The target was the RiboL-PSP-HEPN domain-containing protein from Gammaproteobacteria.

Target sequence: MNSNPLQRVWVAHQASRDALKVTKLTLTHDDKETLLFHTTFESQNPTEAKQVIEDSLKEVEDLFVLSLWATFERFLRSYLQQKGATLQMTKPAALAHPMYAYFCDEVEFWKANQMLDLLKKSLFSTYPHLIGQAKQTLEYRDWVAHGKNPNNDPSSNITARFAYKILNEIVETLLLN

Starting minibinder sequence: MSILERFFFRLIRQLEADGSADAQEGKMLLEALLEQLMERGMSEEEQERFARAGEAIIAADEQ

A model of the two together, with the target as the first chain:
Amino acid sequence: MNSNPLQRVWVAHQASRDALKVTKLTLTHDDKETLLFHTTFESQNPTEAKQVIEDSLKEVEDLFVLSLWATFERFLRSYLQQKGATLQMTKPAALAHPMYAYFCDEVEFWKANQMLDLLKKSLFSTYPHLIGQAKQTLEYRDWVAHGKNPNNDPSSNITARFAYKILNEIVETLLLN
Amino acid sequence: MSILERFFFRLIRQLEADGSADAQEGKMLLEALLEQLMERGMSEEEQERFARAGEAIIAADEQ
């Protein structure tokens, strides 16, 4: 675990959202035909283009919640595997080494809630609200990932900003320990 | 106790005795893994993997 991988994803979110906002402004600009040339908006009437842009701003939120979560989860699995490396210092090495390899393999299949509960019992025992917010983010992420089933709404709506804030605080805490 | 439990506790006791922060984290992670295995049971593949570890321990003791 050498650096915080969430910051790149957050920058990409901000850039993507800002690009859509700029595109929306071009719909009323004198130069709109030049600015929209060779884009998907070139052939759309202004009302259709505005609707596509507004819908896309909403979709960008959900796409980046998915990306932030996937990036966080990969970081968390790698963090746990790195922390388990102390097993390699135990004896006999003939037991310790295969046990560590097995541990690393199993961490790849641990459920996200299981890993969050482990953090809540340990490093985040004094910050249980942060783990709770990460679980809310996971619930929303799962709903988005499985097609936004209208019969199974998440308990809260999660923005990309909220997801980044919560997950980034967890990652920064893990990097200090 | 079972052979599986003996292997886990052999390593857990060493990490506990070390007492360092890193060792305590390793102990917690190994305990979490053991808890998972005891809850869901051990697959045939996992049984074979631990059997190989047992053979490796016997071979190491013979050196």

All structures and binding outcomes here were predicted by computation, and none was measured.

## Mutant 1: Ala56Arg

Changing the binder's alanine 56 to arginine, in helix 3, left predicted affinity about the same. Ala56 had only grazed the target's Ala94, and arginine found no lasting partner, so its added length and charge apparently went unused. The starting design remained the baseline.

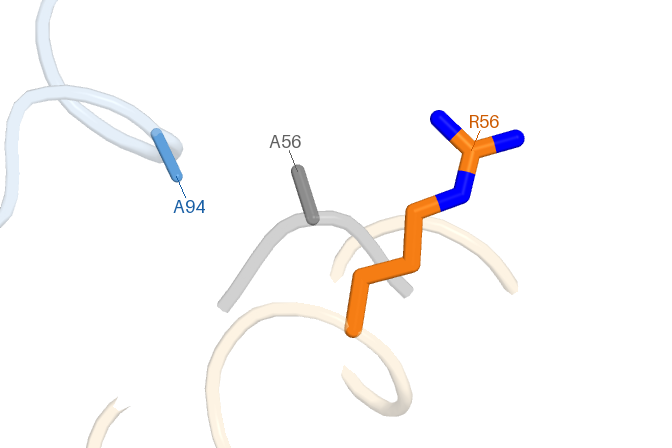
Alanine 56 to arginine beside target Ala94, with the old side chain gray, the new one orange and the target blue. In every panel, a dashed line is a polar contact in that particular model; the text counts only contacts that most of the models share.

## Mutant 2: Met28Phe

Predicted affinity held steady on mutating methionine 28 to phenylalanine in helix 2. Methionine lay against the target's Leu118 and Ser122, and the ring kept both contacts while also reaching Lys121. That extra reach brought no clear benefit, and the mutation was not kept.

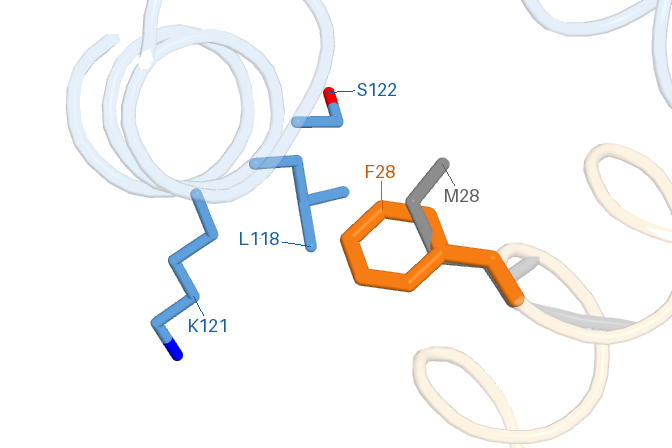
Methionine 28 to phenylalanine, with target Leu118, Lys121 and Ser122.

## Mutant 3: Leu33Ala

Mutating leucine 33 to alanine, in helix 2, made predicted affinity fall. Leucine had nestled among the target's Tyr102, Phe103, Glu106 and Trp110, whereas alanine only brushed Phe103 and Trp110. A lone methyl group probably left this largely aromatic patch underfilled, even though the binder's Leu29 and Ala32 now touched Trp110. Leu33 stayed.

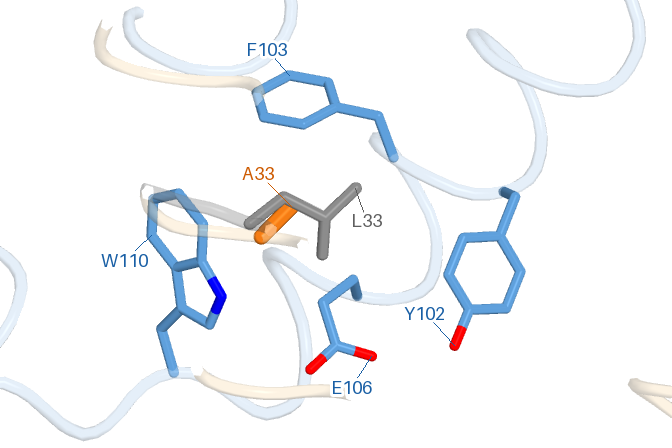
Leucine 33 to alanine among target Tyr102, Phe103, Glu106 and Trp110.

## Mutant 4: Phe8Trp

With phenylalanine 8 to tryptophan in helix 1, predicted affinity fell. Both rings rested on the target's Met99, so the larger one gained no new partner. A salt bridge from binder Arg49 to target Asp105 disappeared, but mutant 1 had lost it too without penalty. The contacts did not clearly explain the drop, and Phe8 was retained.

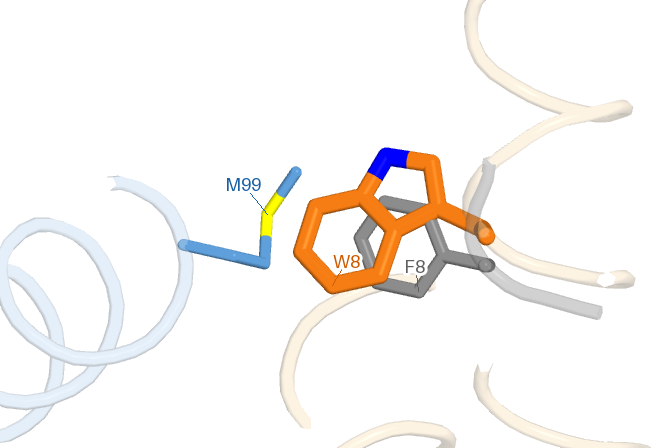
Phenylalanine 8 to tryptophan next to target Met99.

## Mutant 5: Leu11Tyr

Leucine 11 to tyrosine, also in helix 1, lowered predicted affinity. Leucine had touched the target's Leu95 and Met99; tyrosine kept Met99 but traded Leu95 for Thr90. The binder's Phe7 also shifted from Leu95 to Met99, and its Leu30 lost Met99. A bulky ring with a polar tip may have disturbed this hydrophobic cluster. The baseline was unchanged.

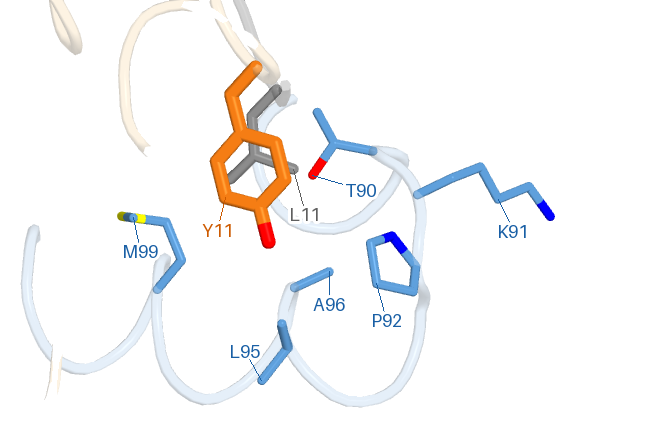
Leucine 11 to tyrosine, with target residues including Thr90, Leu95 and Met99.

## Mutant 6: Leu15Phe

Predicted affinity rose sharply with leucine 15 to phenylalanine in helix 1. Leucine had sat against the target's Thr86 and Thr90, while phenylalanine kept Thr90 and reached Leu87 and Met89. The broad, flat ring probably buried these greasy side chains in a way leucine could not.

Neighboring contacts shifted too. Binder Leu11 moved from target Leu95 to Thr90, binder Asp22 met target Thr86, and binder Arg10 left target Pro92. This mutant became the baseline.

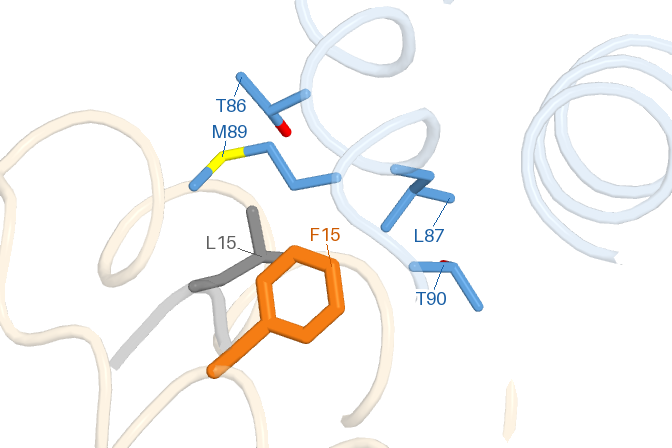
Leucine 15 to phenylalanine, with target Thr86, Leu87, Met89 and Thr90.

## Mutant 7: Met28Leu

On the new baseline, methionine 28 to leucine made little difference to predicted affinity. The shorter, branched side chain held the target's Leu118 but let go of Ser122. Methionine, phenylalanine and leucine all reached Leu118, suggesting that the exact hydrophobic shape mattered little here. Met28 stayed.

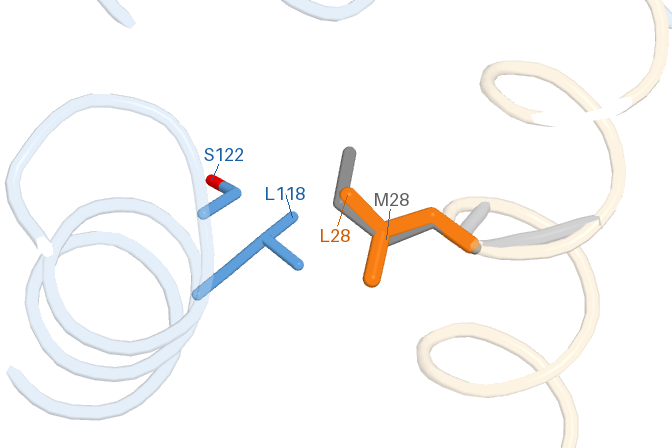
Methionine 28 to leucine near target Leu118 and Ser122.

## Mutant 8: Ala51Val

Mutating alanine 51 to valine in helix 3 raised predicted affinity. Neither residue made a persistent contact with the target, so the effect was presumably indirect, perhaps through how the binder's helices fitted together. Elsewhere, the binder's Glu25, Leu37 and Ile57 gained contacts with the target's Thr86, Glu106 and Ala94, respectively. Binder Glu46 also no longer sat near the like charge of target Glu106. Val51 joined Phe15 in the baseline.

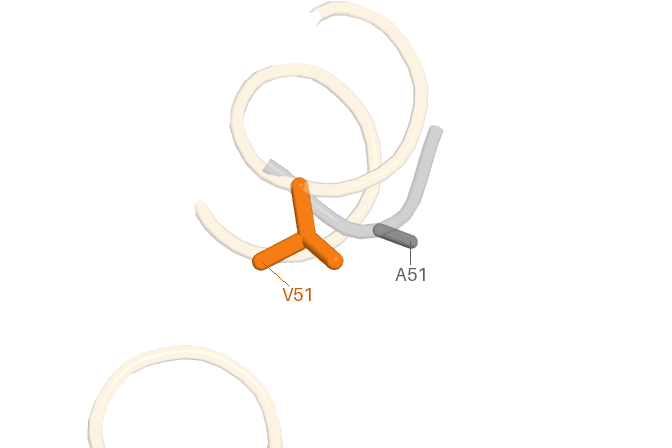
Alanine 51 to valine, with no target residue near enough to be drawn.

## Mutant 9: Asp22Asn

Aspartate 22 to asparagine, in helix 2, left predicted affinity level. Aspartate had leaned on the target's Thr86, while the neutral amide only skimmed Thr86 and Met89. A hydrogen bond from the backbone of binder Gly26 to Thr86 was lost as well, at no evident cost. The mutation was set aside.

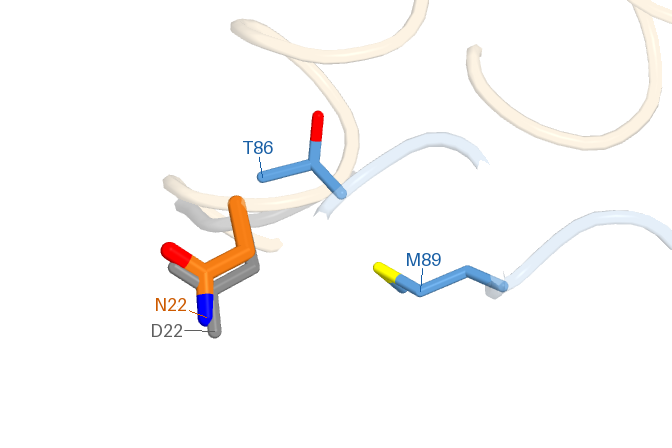
Aspartate 22 to asparagine beside target Thr86 and Met89.

## Mutant 10: Leu29Pro

Predicted affinity fell steeply with leucine 29 to proline in helix 2. Leucine had lain against the target's Lys83 and Phe103, but the mutant could not be placed reliably on the target, so its contacts were unknown. Proline lacks the backbone NH needed for helical hydrogen bonding and probably distorted the helix carrying much of the interface. The baseline kept Leu29.

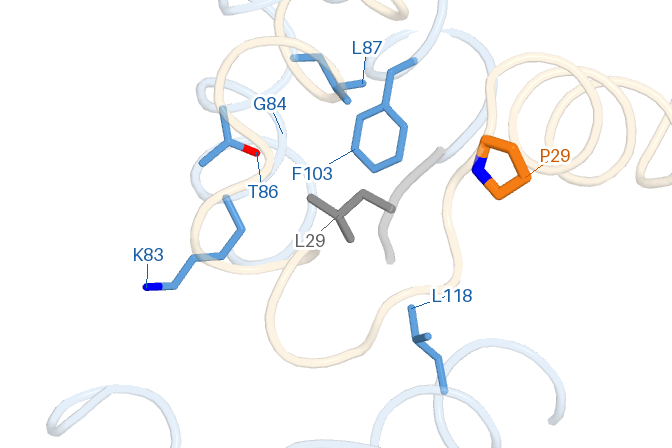
Leucine 29 to proline, overlaid on the baseline's pose, with target residues including Lys83, Leu87 and Phe103.

## Mutant 11: Leu11Val

Changing leucine 11 to valine scarcely moved predicted affinity. Leucine now touched the target's Thr90 and Met99, and the shorter valine reached only Thr90. Taken with the tyrosine result on the earlier baseline, this suggested that the position tolerated a smaller aliphatic residue more readily than a large polar ring. Leu11 was retained.

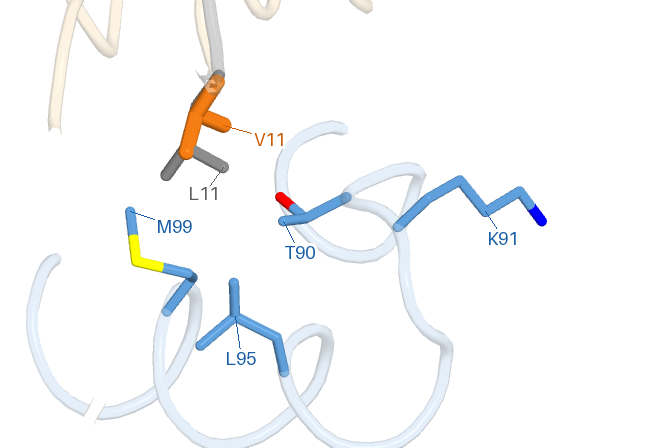
Leucine 11 to valine, with target Thr90, Lys91, Leu95 and Met99.

## Mutant 12: Glu25Asn

With glutamate 25 to asparagine in helix 2, predicted affinity was essentially unchanged. Glutamate had rested against the target's Lys83 and Thr86 and formed a salt bridge with the lysine. Asparagine kept only a glancing touch on Thr86. The charge pair may have added little because water competes well for surface charges. Glu25 stayed.

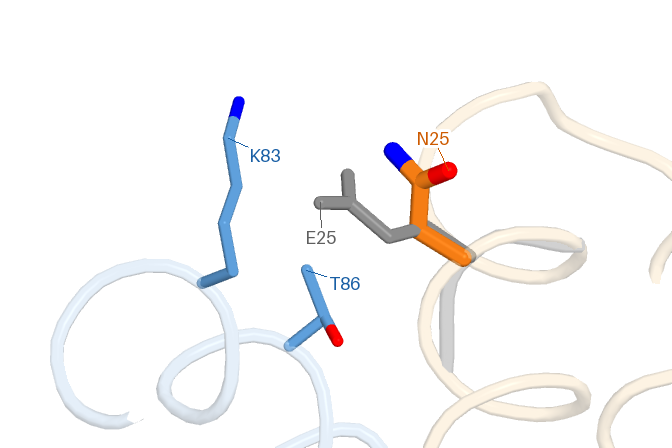
Glutamate 25 to asparagine near target Lys83 and Thr86.

## Mutant 13: Glu35Gln

Glutamate 35 to glutamine, further along helix 2, neither raised nor lowered predicted affinity appreciably. The mutation preserved size but removed the charge, reducing a salt bridge with the target's Lys121 to a faint contact. This bridge also seemed dispensable, and the baseline stood.

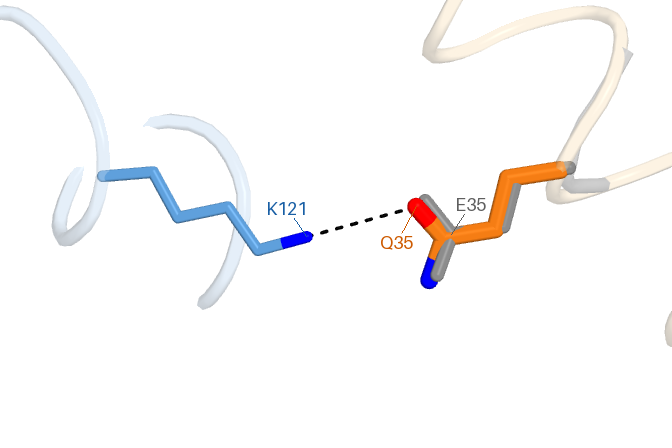
Glutamate 35 to glutamine beside target Lys121.

## Mutant 14: Arg40Lys

Predicted affinity stayed flat after mutating arginine 40 to lysine in helix 2. Either residue formed a salt bridge with the target's Glu106, and a new contact between binder Asp61 and target Ala94 made no apparent difference. Because the positive charge was conserved, this did not test whether the bridge itself mattered. Arg40 was kept.

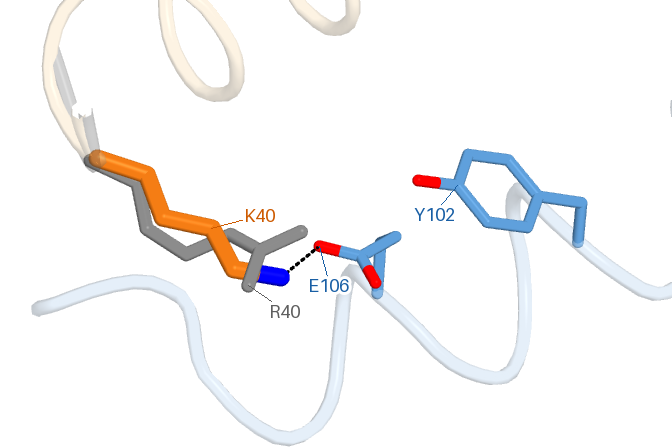
Arginine 40 to lysine, with target Tyr102 and Glu106.

## Mutant 15: Phe15Trp

Mutating phenylalanine 15 to tryptophan brought predicted affinity down. Tryptophan retained the target's Leu87, Met89 and Thr90 and added Thr86. Around it, however, binder Leu11 moved from Thr90 back to target Leu95, and the binder's Glu25 and Gly26 lost their contacts with Thr86.

Those Thr86 contacts had been lost harmlessly in other mutants, so they were unlikely to be the whole explanation. Across leucine, phenylalanine and tryptophan, the simplest inference was a size optimum at a single ring. Phe15 remained.

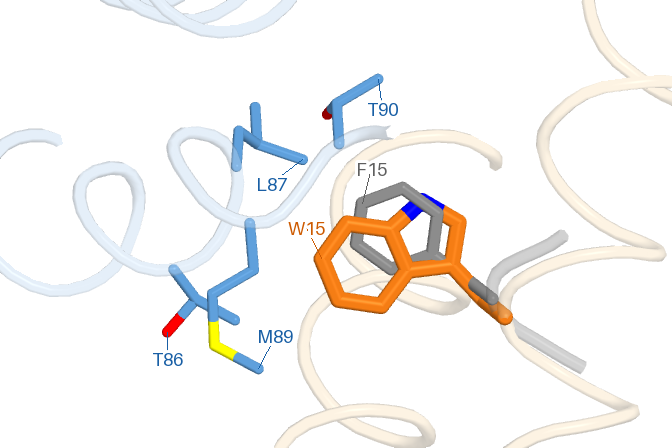
Phenylalanine 15 to tryptophan among target Thr86, Leu87, Met89 and Thr90.

## Mutant 16: Glu25Leu

Glutamate 25 to leucine gave about the same predicted affinity as the baseline. Leucine still lay against the target's Lys83 and Thr86 but could not form the salt bridge. Acidic, neutral polar and hydrophobic residues had now performed alike here, which pointed to a permissive position. The mutation was not adopted.

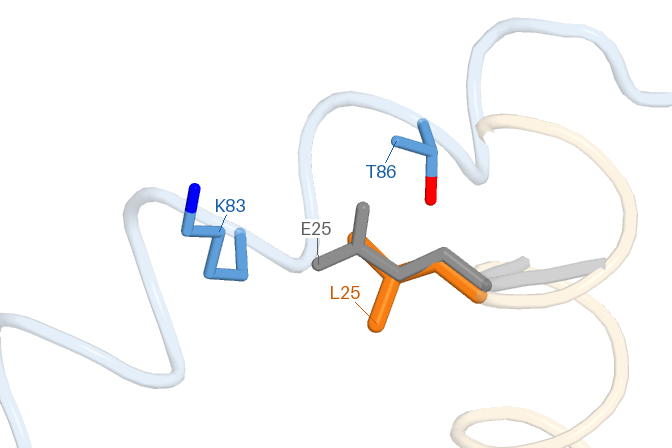
Glutamate 25 to leucine next to target Lys83 and Thr86.

## Mutant 17: Asp22Ala

No real shift in predicted affinity followed from aspartate 22 to alanine. Aspartate's contact with the target's Thr86 gave way to light touches on Thr86 and Met89, just as with asparagine. Neither the charge nor the length of this side chain appeared necessary. The baseline was left as it was.

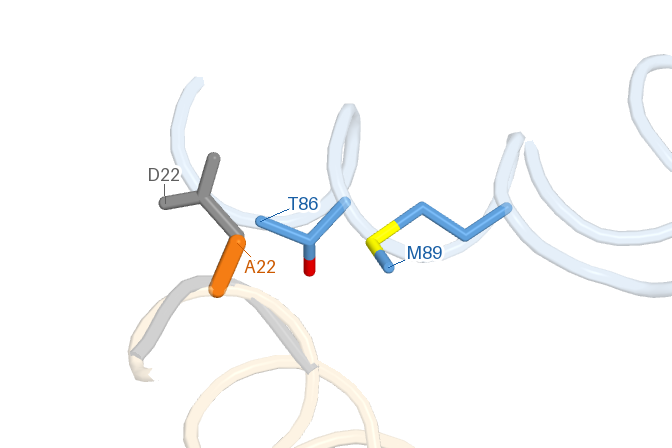
Aspartate 22 to alanine, with target Thr86 and Met89.

## Mutant 18: Leu29Phe

Changing leucine 29 to phenylalanine left predicted affinity roughly where it was. The ring kept the target's Lys83 and Phe103 and extended to Gly84, Leu87 and Leu118. Meanwhile, binder Glu25 stopped packing against Lys83 and binder Leu33 lost target Trp110, so gains and losses may have cancelled. Tolerance of phenylalanine also fitted the idea that proline's problem lay in the backbone. Leu29 stayed.

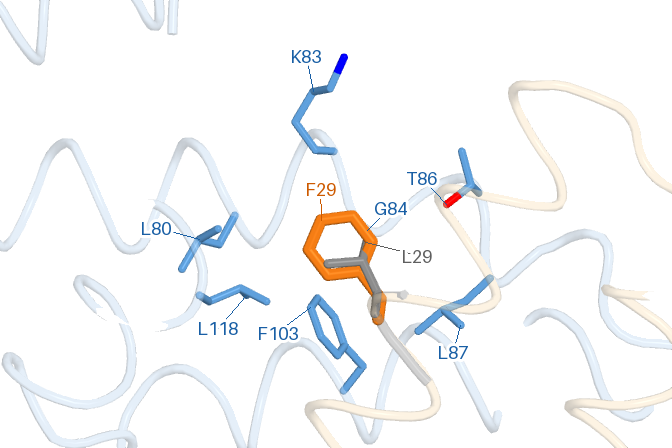
Leucine 29 to phenylalanine, with target residues including Lys83, Gly84, Leu87, Phe103 and Leu118.

## Mutant 19: Glu35Lys

Predicted affinity barely changed with glutamate 35 to lysine. The salt bridge to the target's Lys121 vanished, and the new lysine settled on no target residue. Its flexible side chain could presumably turn toward solvent and avoid the like charge. As with glutamine, charge here seemed unimportant, and the mutation was not carried forward.

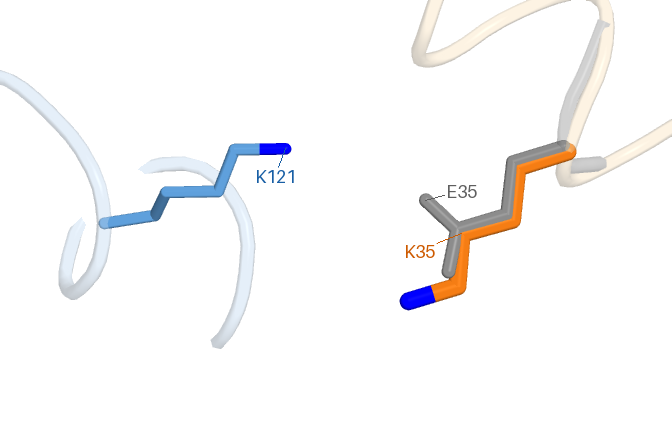
Glutamate 35 to lysine near target Lys121.

## What the predictions favored

The best design carried leucine 15 to phenylalanine and alanine 51 to valine. Its interface was modelled with confidence, and its predicted affinity was far above that of the start.

Final sequence: MSILERFFFRLIRQFEADGSADAQEGKMLLEALLEQLMERGMSEEEQERFVRAGEAIIAADEQ

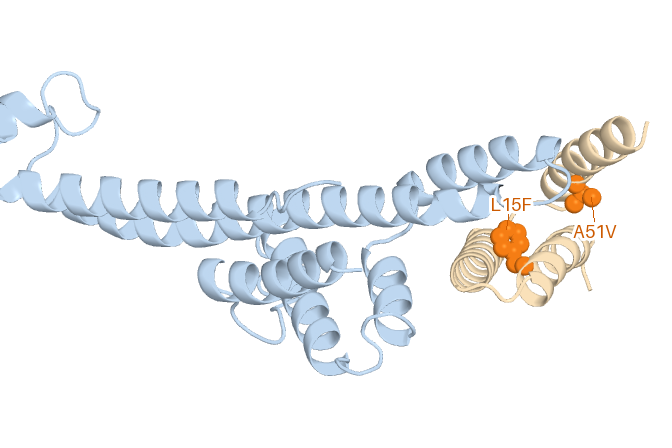
The whole final complex, with the target pale blue, the binder pale orange and the mutated side chains as orange spheres.

Against this target, the predictions favored hydrophobic side chains of well-matched size on intact helices. Binder position 15 did best with phenylalanine against the target's Leu87, Met89 and Thr90. Position 33 favored leucine over alanine against the target's Tyr102, Phe103 and Trp110, and position 29 accepted leucine or phenylalanine against its Lys83 and Phe103. In supporting roles, the predictions favored phenylalanine at binder position 8, leucine or valine at 11, and valine at 51, away from the interface. Position 28 accepted every hydrophobic residue tried.

Charge at binder positions 22, 25 and 35 mattered little when changed one at a time, and either arginine or lysine served at 40. The changes to avoid, by these predictions, were tryptophan at 8 or 15, tyrosine at 11, alanine at 33 and, above all, proline at 29 in helix 2.